How does a binder grip a site that mixes oily side chains with polar backbone and an acid? Here the end of a helix and its neighboring loops put methionine, leucine and proline close to an aspartate, so burying the nonpolar surface risks cutting polar groups off from water. The target is a response regulator receiver protein from Candidatus Koribacter versatilis, and the binder is a nanobody.

Target sequence: MSKQPKILFVEDSIFFRKAVTQTLTNEGFEVQTAATGEEALQRAQNETPDMILLDMMLPRLDGMMVLRILRSGEKTRNIPVIVLSGNAMERDRATAQKLGISHYFRKDASPITELVTTMRAMLGVVA

Starting nanobody: DVQLQASGGGSVQAGGSLRLSCVASQNISSFLSMGWYRQVPGSQRERVALILGFRTKYAGSVEGRFTISRDNAKNSIYLQMNNLKPEDSAVYYCRAYGSKIYWGQGTQVTVSS

Computed backbone of the complex, before any changes:
């Protein structure tokens, strides 16, 4: 019947990546991580996650560029994306929205528990 | 506040088809997700089909037989149910998620052998 939602969490900060991964796993998600944009693109293509959590601050290949590439790929263009931002610039939010993100989450404005609640509601998880 | 009105339920023989409709009182493009759920007495509601952004997801038991779709101009989502089986008999509910979770009233689907 219903399987655990598969999440690709893209984040280069070891501390934040571990904390959010632990929280999501405890909440019933299957979590794969990527620390770089290149790894994120490879995993998104190969694993076809139900949702991507994409940090905009990534080394070398920034999150906006990752998002553009995801939206151009046949296997990845329709994967729901939540953008995570620690410093929300209005221009970056508008650009991400034009690229069809599902939600924009400000890490500095809301606790991780609100992100989890939103993810469960978006994915239609009951109980 | 948002209202969801589900319709299209009824009785049908196994192998038949039904199409459920759910009309929202506001622009459905403002919702983050919409879907169809069903409930048999004594059980929890189960997710049948979901639209999230541009993707659709289905319960394994209905994949290949049911199709969720939407029409933004009519503020509606639909569930096309083909090759119906007695185990599909349930009350079907539409759901939307935006500022909060909204549920429509149920519509009964009964599939006889």
């Amino acid at each position: 019947m219903s399987k655990q939602p598969k999440i690709l969490f893209v984040e280069d900060s070891i501390f934040f990546r571990k904390a959010v991964t632990q929280t999501l796993t405890n909440e019933g998600f299957e979590v794969q991580t990527a620390a770089t944009g290149e790894e994120a693109l490879q995993r998104a293509q190969n694993e076809t996650p139900d949702m991507i959590l994409l940090d905009m601050m990534l080394p070398r290949l920034d999150g906006m560029m990752v998002l553009r590439i995801l939206r151009s790929g046949e296997k990845t263009r329709n994967i729901p994306v939540i953008v995570l931002s620690g410093n929300a610039m209005e221009r970056d939010r508008a650009t991400a929205q034009k690229l069809g993100i599902s939600h924009y989450f400000r890490k500095d404005a809301s606790p991780i528990t609100e992100l989890v609640t939103t993810m469960r509601a978006m994915l239609g998880v009951v109980a | 506040d948002v209202q969801l009105q589900a319709s299209g339920g009824g009785s049908v023989q196994a192998g038949g088809s039904l199409r459920l409709s759910c009309v929202a009182s506001q622009n459905i493009s403002s919702f983050l997700s919409m879907g169809w759920y069903r409930q048999v007495p004594g059980s929890q509601r189960e997710r049948v089909a979901l639209i999230l952004g541009f993707r659709t997801k289905y319960a394994g038991s209905v994949e290949g037989r049911f199709t969720i779709s939407r029409d933004n101009a009519k503020n509606s989502i639909y569930l096309q149910m083909n090759n119906l089986k007695p185990e599909d008999s349930a009350v079907y509910y539409c759901r939307a998620y935006g500022s909060k979770i909204y549920w429509g009233q149920g519509t009964q689907v009964t599939v006889s052998s």

All structures and binding outcomes here are computed, and none has been measured. Numbering runs sequentially along each chain, not by an antibody scheme. Mutations are always in the binder, and each mutant is compared with the baseline, the best design so far.

Does L to I at position 32, with L to D at position 52, make this binder stickier? No, it is predicted to be far less sticky. In the baseline, L32 in the CDR1 loop touches target M122, and L52 in CDR2 rests on target P80, M122 and L123. The mutant has no reliable pose, but burying a charge in that oily patch is a plausible cost.

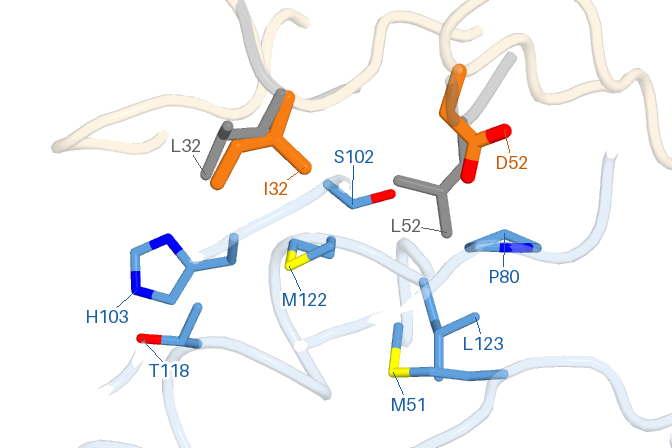
Binder positions 32 (L to I) and 52 (L to D) are overlaid on the earlier pose near target P80, M122 and L123, with old side chains gray, new ones orange and target residues blue. The close-ups each come from a single predicted structure, whose polar contacts are dashed; the discussion ignores those that don't recur across predictions.

How would L to G at position 52, with R to F at position 95, change engagement with the target? Predicted engagement weakens sharply, and the binder's placement becomes uncertain. Glycine has no side chain to cover the oily patch, and phenylalanine cannot replace the hydrogen bond from R95, in CDR3, to the backbone of target A121.

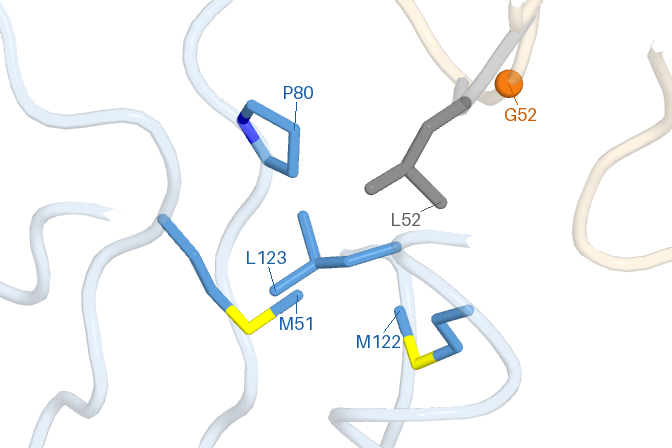
L to G at position 52 is overlaid on the earlier pose near target P80, M122 and L123.

Is it bad news for binding to change L to F at position 50, F to L at 54 and A to I at 59? Yes, predicted binding suffers badly. In the baseline these CDR2 residues meet target L123, N78 and, faintly, M1, respectively. All stay nonpolar, so shape may be the trouble, though no dependable pose shows where.

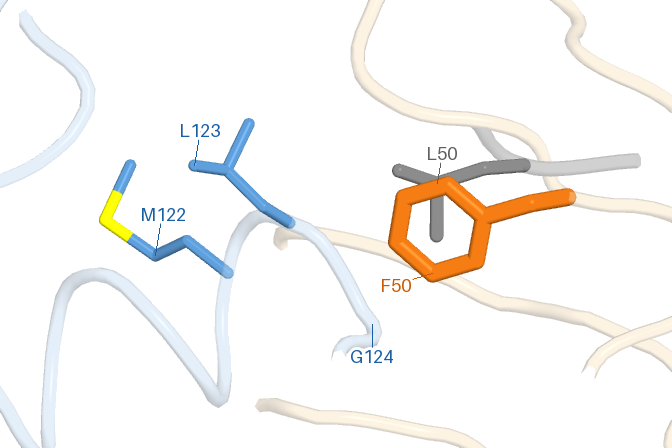
L to F at position 50 is shown with target M122, L123 and G124.

Do L to V at position 32 and R to G at position 95 make the binder stickier? No, it is computed to be less sticky, with no settled pose. Valine has less reach toward target M122, and glycine gives up arginine's bond to target A121. Either loss could matter.

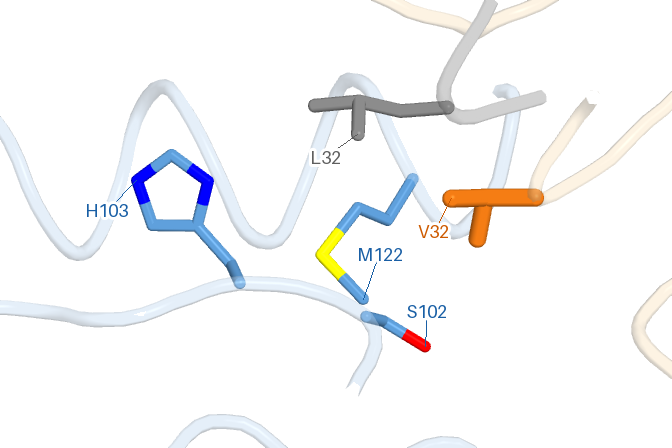
L to V at position 32 is shown with target S102, H103 and M122.

How would S to M at position 33, with L to H at position 50, affect engagement? It is predicted to weaken greatly, leaving the docking unresolved. The small S33 in CDR1 hydrogen-bonds to the backbone of target A121 and M122. Methionine lacks its hydroxyl and needs more room, while histidine brings a polar ring to the spot facing target L123.

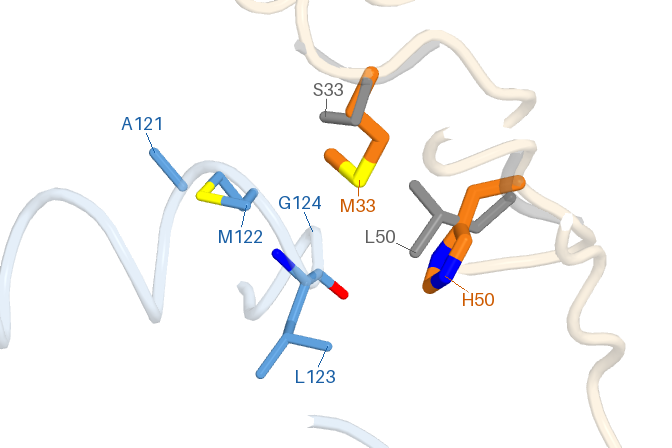
S to M at position 33 and L to H at 50 are overlaid on the earlier pose near target A121 through G124.

Are L to N at position 52, F to N at 54 and G to S at 98 bad news? Yes, modelled binding falls steeply, and no clear pose emerges. Amides replace both the leucine on the target's oily patch and the ring beside target N78, while G98 in CDR3 has no lasting contact to lose. This mutant alone cannot apportion the blame.

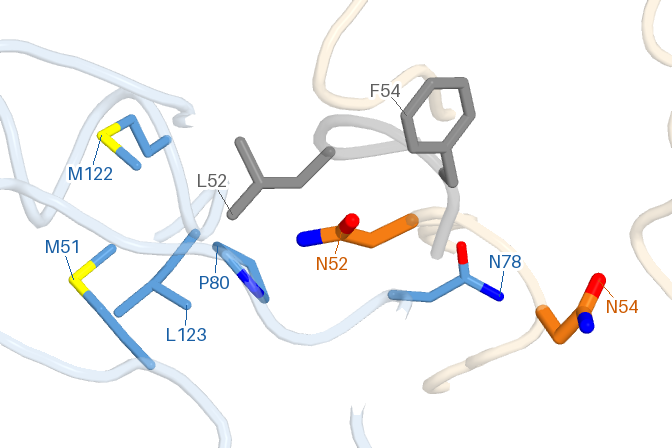
L to N at position 52 and F to N at 54 are shown with target N78, P80, M122 and L123.

Does L to N at position 52, with Y to G at position 97, add stickiness? No, the prediction is far less sticky, without a trustworthy pose. Y97 in CDR3 lies against target A121 and M122. Removing its ring while making position 52 polar probably strips cover from that methionine on both sides.

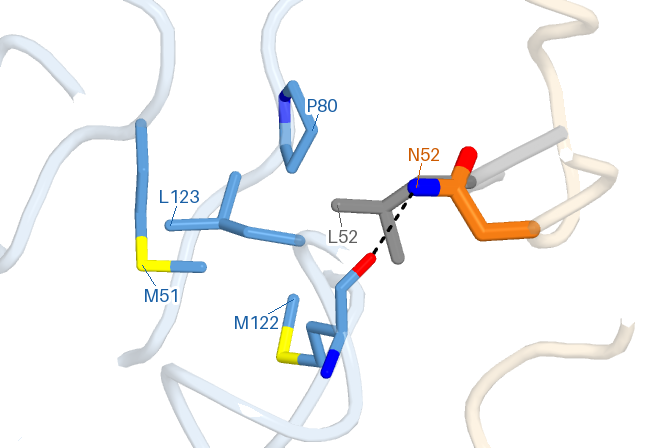
L to N at position 52 is shown with target M51, P80, M122 and L123.

What do L to M at position 52, K to T at 57 and R to L at 95 do to engagement? They weaken it severely in the prediction, and the pose is uncertain. Methionine stays oily but differs in shape. The other mutations remove the salt bridge from K57, in CDR2, to target D50 and the bond to target A121, so methionine itself cannot be judged.

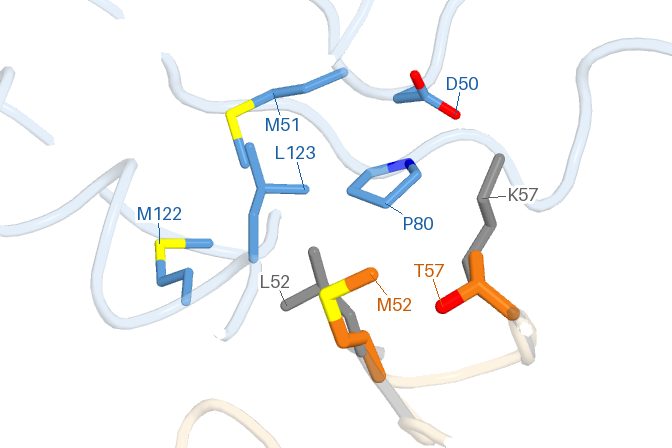
L to M at position 52 and K to T at 57 are overlaid on the earlier pose near target D50, P80 and M122.

Is S to Y at position 33, with R to D at position 55, bad news for binding? Yes, predicted binding drops a long way, with no firm placement. R55 in CDR2 bonds to the backbone of target P49 and lies along target N78, I79 and P80. Aspartate there may be repelled by target D50, and tyrosine may crowd serine's place by the helix.

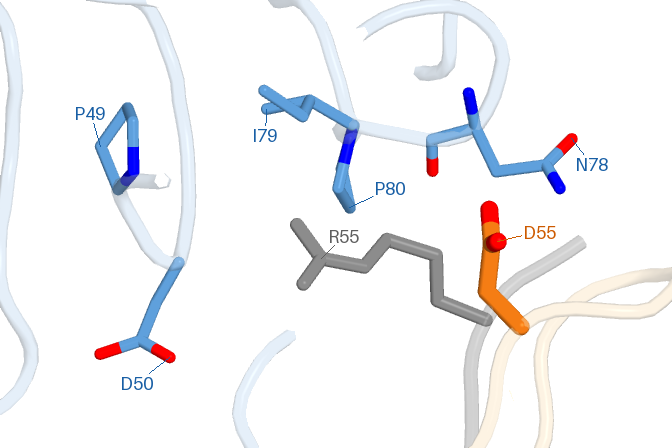
R to D at position 55 is overlaid on the earlier pose near target P49, D50 and N78 through P80.

Do L to Y at position 52 and K to V at position 57 make the binder stickier? No, it is expected to be much less sticky, and the model cannot place it reliably. A broad ring may not fit where leucine meets target P80 and M122, and valine offers target D50 no charge to pair with.

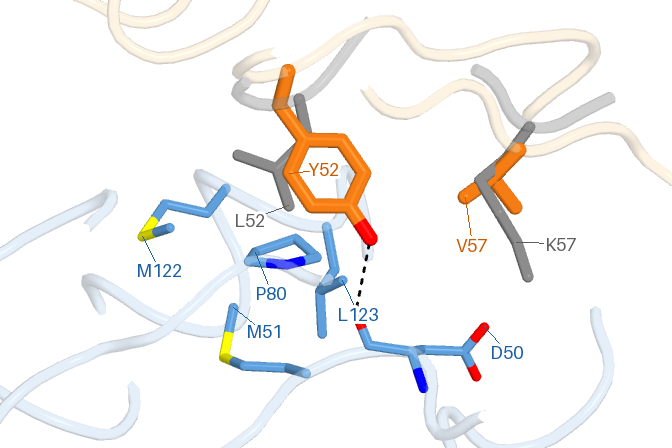
L to Y at position 52 and K to V at 57 are shown with target D50, P80, M122 and L123.

How would L to Y at position 50, with L to G at position 52, change engagement? Computed engagement is far weaker, and the pose is in doubt. Both leucines touch target L123 in the baseline, and enlarging one apparently does not make up for removing the other.

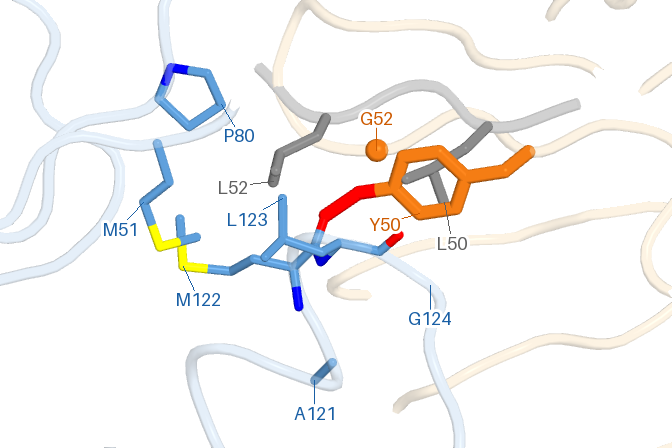
L to Y at position 50 and L to G at 52 are shown with target P80 and A121 through G124.

Would L to M at position 32, L to D at 52 and F to V at 54 be bad news? Yes, predicted binding suffers heavily, with no convincing pose. Positions 32 and 54 stay nonpolar beside target M122 and N78, respectively, so the acid aimed at the oily patch is again a reasonable suspect.

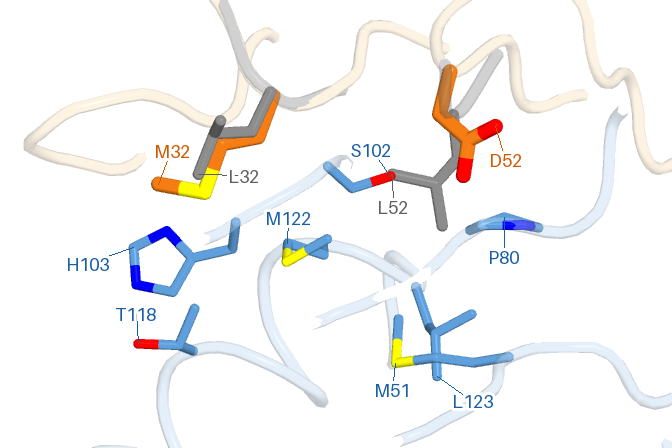
L to D at position 52 and L to M at 32 are overlaid on the earlier pose near target P80, S102 and M122.

Is the binder stickier with L to N at position 50, L to G at 52 and F to V at 54? No, it is modelled as far less sticky, with its position unresolved. Together these mutations remove much of the nonpolar surface that CDR2 lays against target N78, P80, M122 and L123.

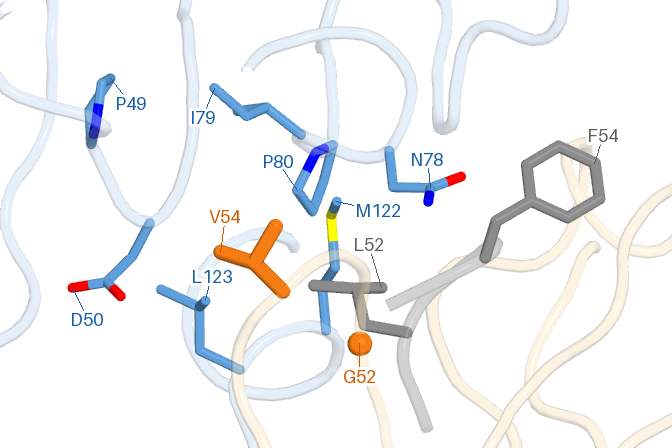
L to G at position 52 and F to V at 54 are shown with target N78, P80, M122 and L123.

How would R to Y at position 55, with A to G at position 59, change engagement? Predicted engagement strengthens greatly, and both mutations enter the baseline. Y55 gives up arginine's contacts with target P49, N78 and I79, keeps target P80, and now leans on and hydrogen-bonds to target D50. A ring tipped with a hydroxyl seems well suited to a proline beside an acid, although G59, which drops the faint touch on target M1, may contribute.

Elsewhere, binder R95 gains a bond to the backbone of target V126, and binder W103 reaches target A127. Binder S33 loses its bond to target A121, and framework Y37 stops packing against target G124 and V126.

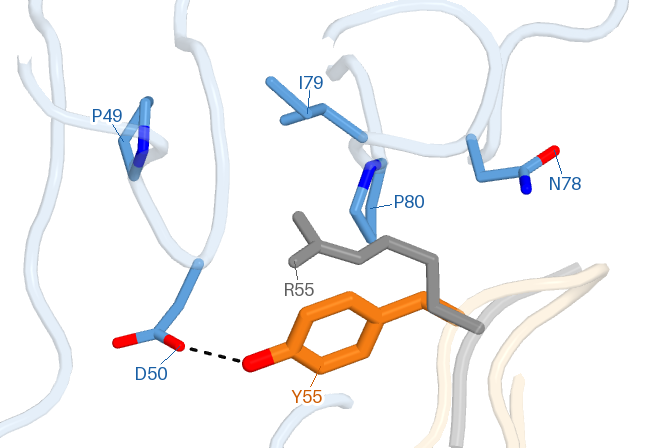
R to Y at position 55 is shown with target P49, D50 and N78 through P80.

Are S to N at position 33 and Y to R at position 55 bad news for binding? Yes, computed binding falls sharply, and the pose becomes unreliable. Tyrosine's bond to target D50 goes, yet the starting design docks with arginine here. That suggests asparagine also hurts, perhaps by being too large where serine bonds to the backbone of target M122.

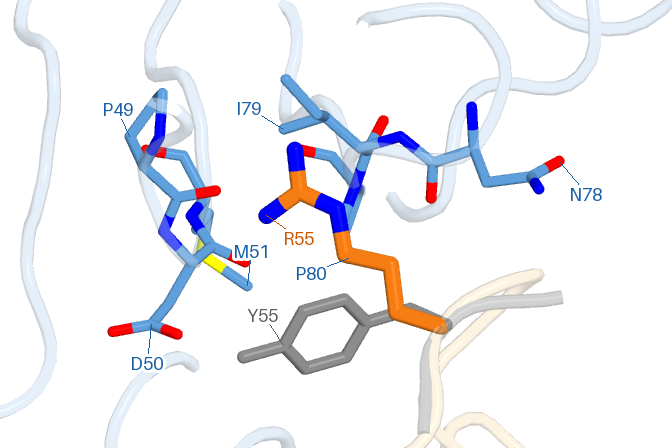
Y to R at position 55 is overlaid on the earlier pose near target P49, D50 and P80.

Does L to F at position 50, with L to G at position 52, make the binder stickier? No, it is predicted to be much less sticky, with no assured docking. In this baseline L50 covers target L123, while L52 covers target P80 and M122. A ring at one position probably cannot fill a hole at the other.

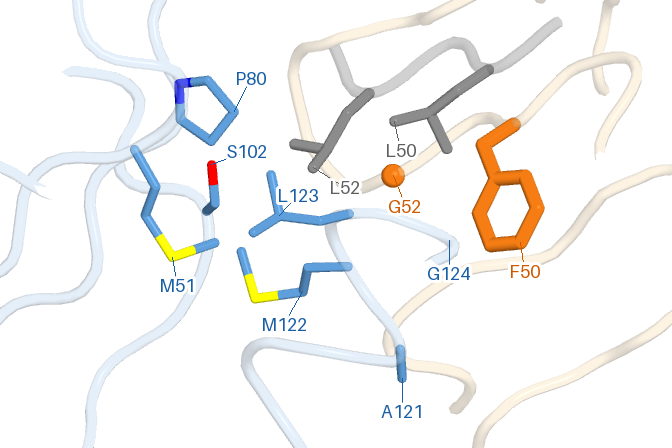
L to F at position 50 and L to G at 52 are shown with target P80 and A121 through G124.

How would L to Q at position 50, with R to Y at position 95, alter engagement? Modelled engagement weakens greatly, and no pose is secure. Glutamine offers target L123 a polar partner, and tyrosine is unlikely to reproduce arginine's bonds to the backbone of target A121 and V126.

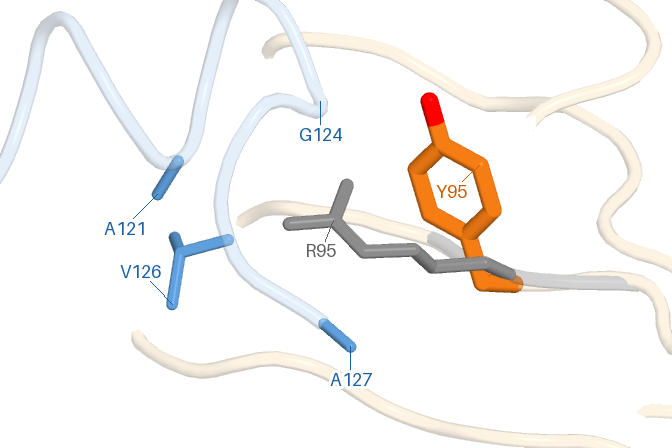
R to Y at position 95 is overlaid on the earlier pose near target A121, G124, V126 and A127.

Is F to N at position 54, with G to S at position 98, bad news for binding? No, good news: predicted binding rises, and both join the baseline. N54 touches target N78 just as phenylalanine does, and S98 makes no lasting contact. Binder Y37 again packs against target G124 and V126, while binder R95 and W103 let go of target V126 and A127. These contacts do not clearly explain the gain.

The same pair fares badly alongside L to N at position 52, which points to that mutation as the earlier problem, though the baselines differ.

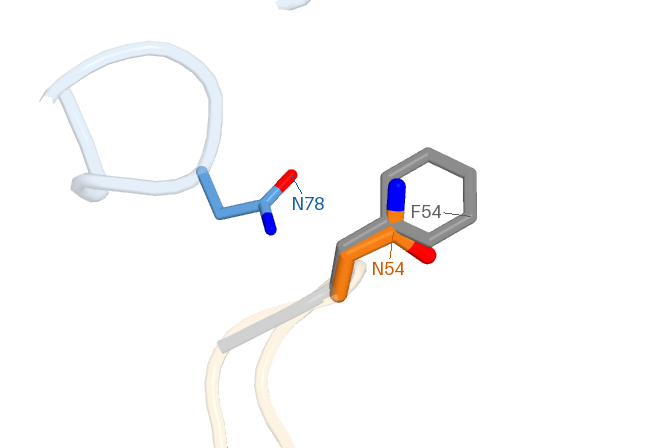
F to N at position 54 is shown with target N78.

Do I to V at position 28, G to Q at 53 and T to L at 56 make the binder stickier? Yes, it is predicted to be stickier, and all three are kept. Positions 28 and 56 stay clear of the target. Where glycine has no steady contact, Q53 in CDR2 hydrogen-bonds to the backbone of target G100 and I101, and both bonds to and presses on target S102. Binder L32 now reaches that serine too. A long amide suits this polar loop and probably explains the gain, though no mutant tests it alone.

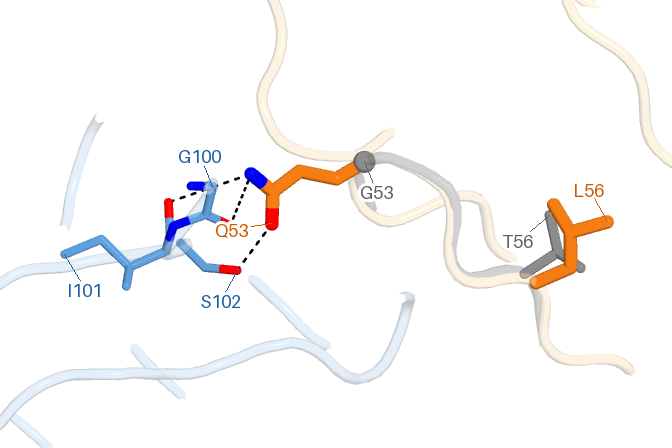
G to Q at position 53 and T to L at 56 are shown with target G100, I101 and S102.

This mutant is the best design overall, with a confidently modelled interface and far better predicted binding than the start. It carries V28, Q53, N54, Y55, L56, G59 and S98.

Final nanobody: DVQLQASGGGSVQAGGSLRLSCVASQNVSSFLSMGWYRQVPGSQRERVALILQNYLKYGGSVEGRFTISRDNAKNSIYLQMNNLKPEDSAVYYCRAYSSKIYWGQGTQVTVSS

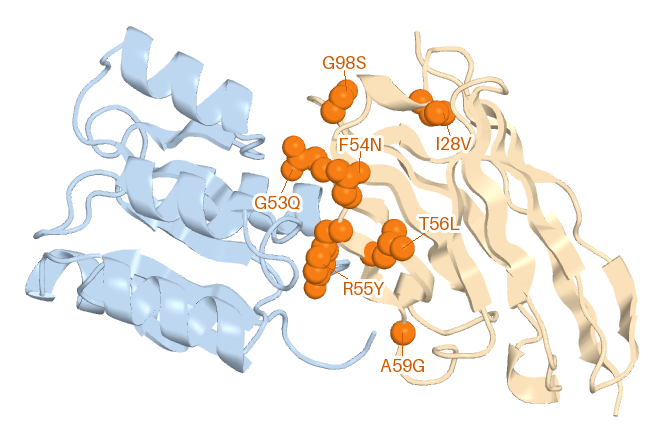
The final complex shows the target in pale blue, the binder in pale orange and the side chains that differ from the start as orange spheres.

What does this target want from a binder? The predictions favor a close-fitting nonpolar center: binder L50 on target L123, L52 on target P80 and M122, and L32, Y97 and I101 around target A121 and M122. They also favor partners for the backbone at the helix end, supplied by the small S33, the long R95, and framework Y37 and R47. Around that center, the favored design sets Y55 and the positive K57 against target D50, with Q53 bonding to the target loop from G100 to S102. Position 54 accepts a small polar side chain.

The predictions disfavor replacing leucine at binder position 50 or 52, whether with something larger, smaller or polar. They also count against enlarging S33, removing K57, R95 or Y97, and placing an acid at position 55. Because every mutant combines mutations, these are patterns rather than isolated effects.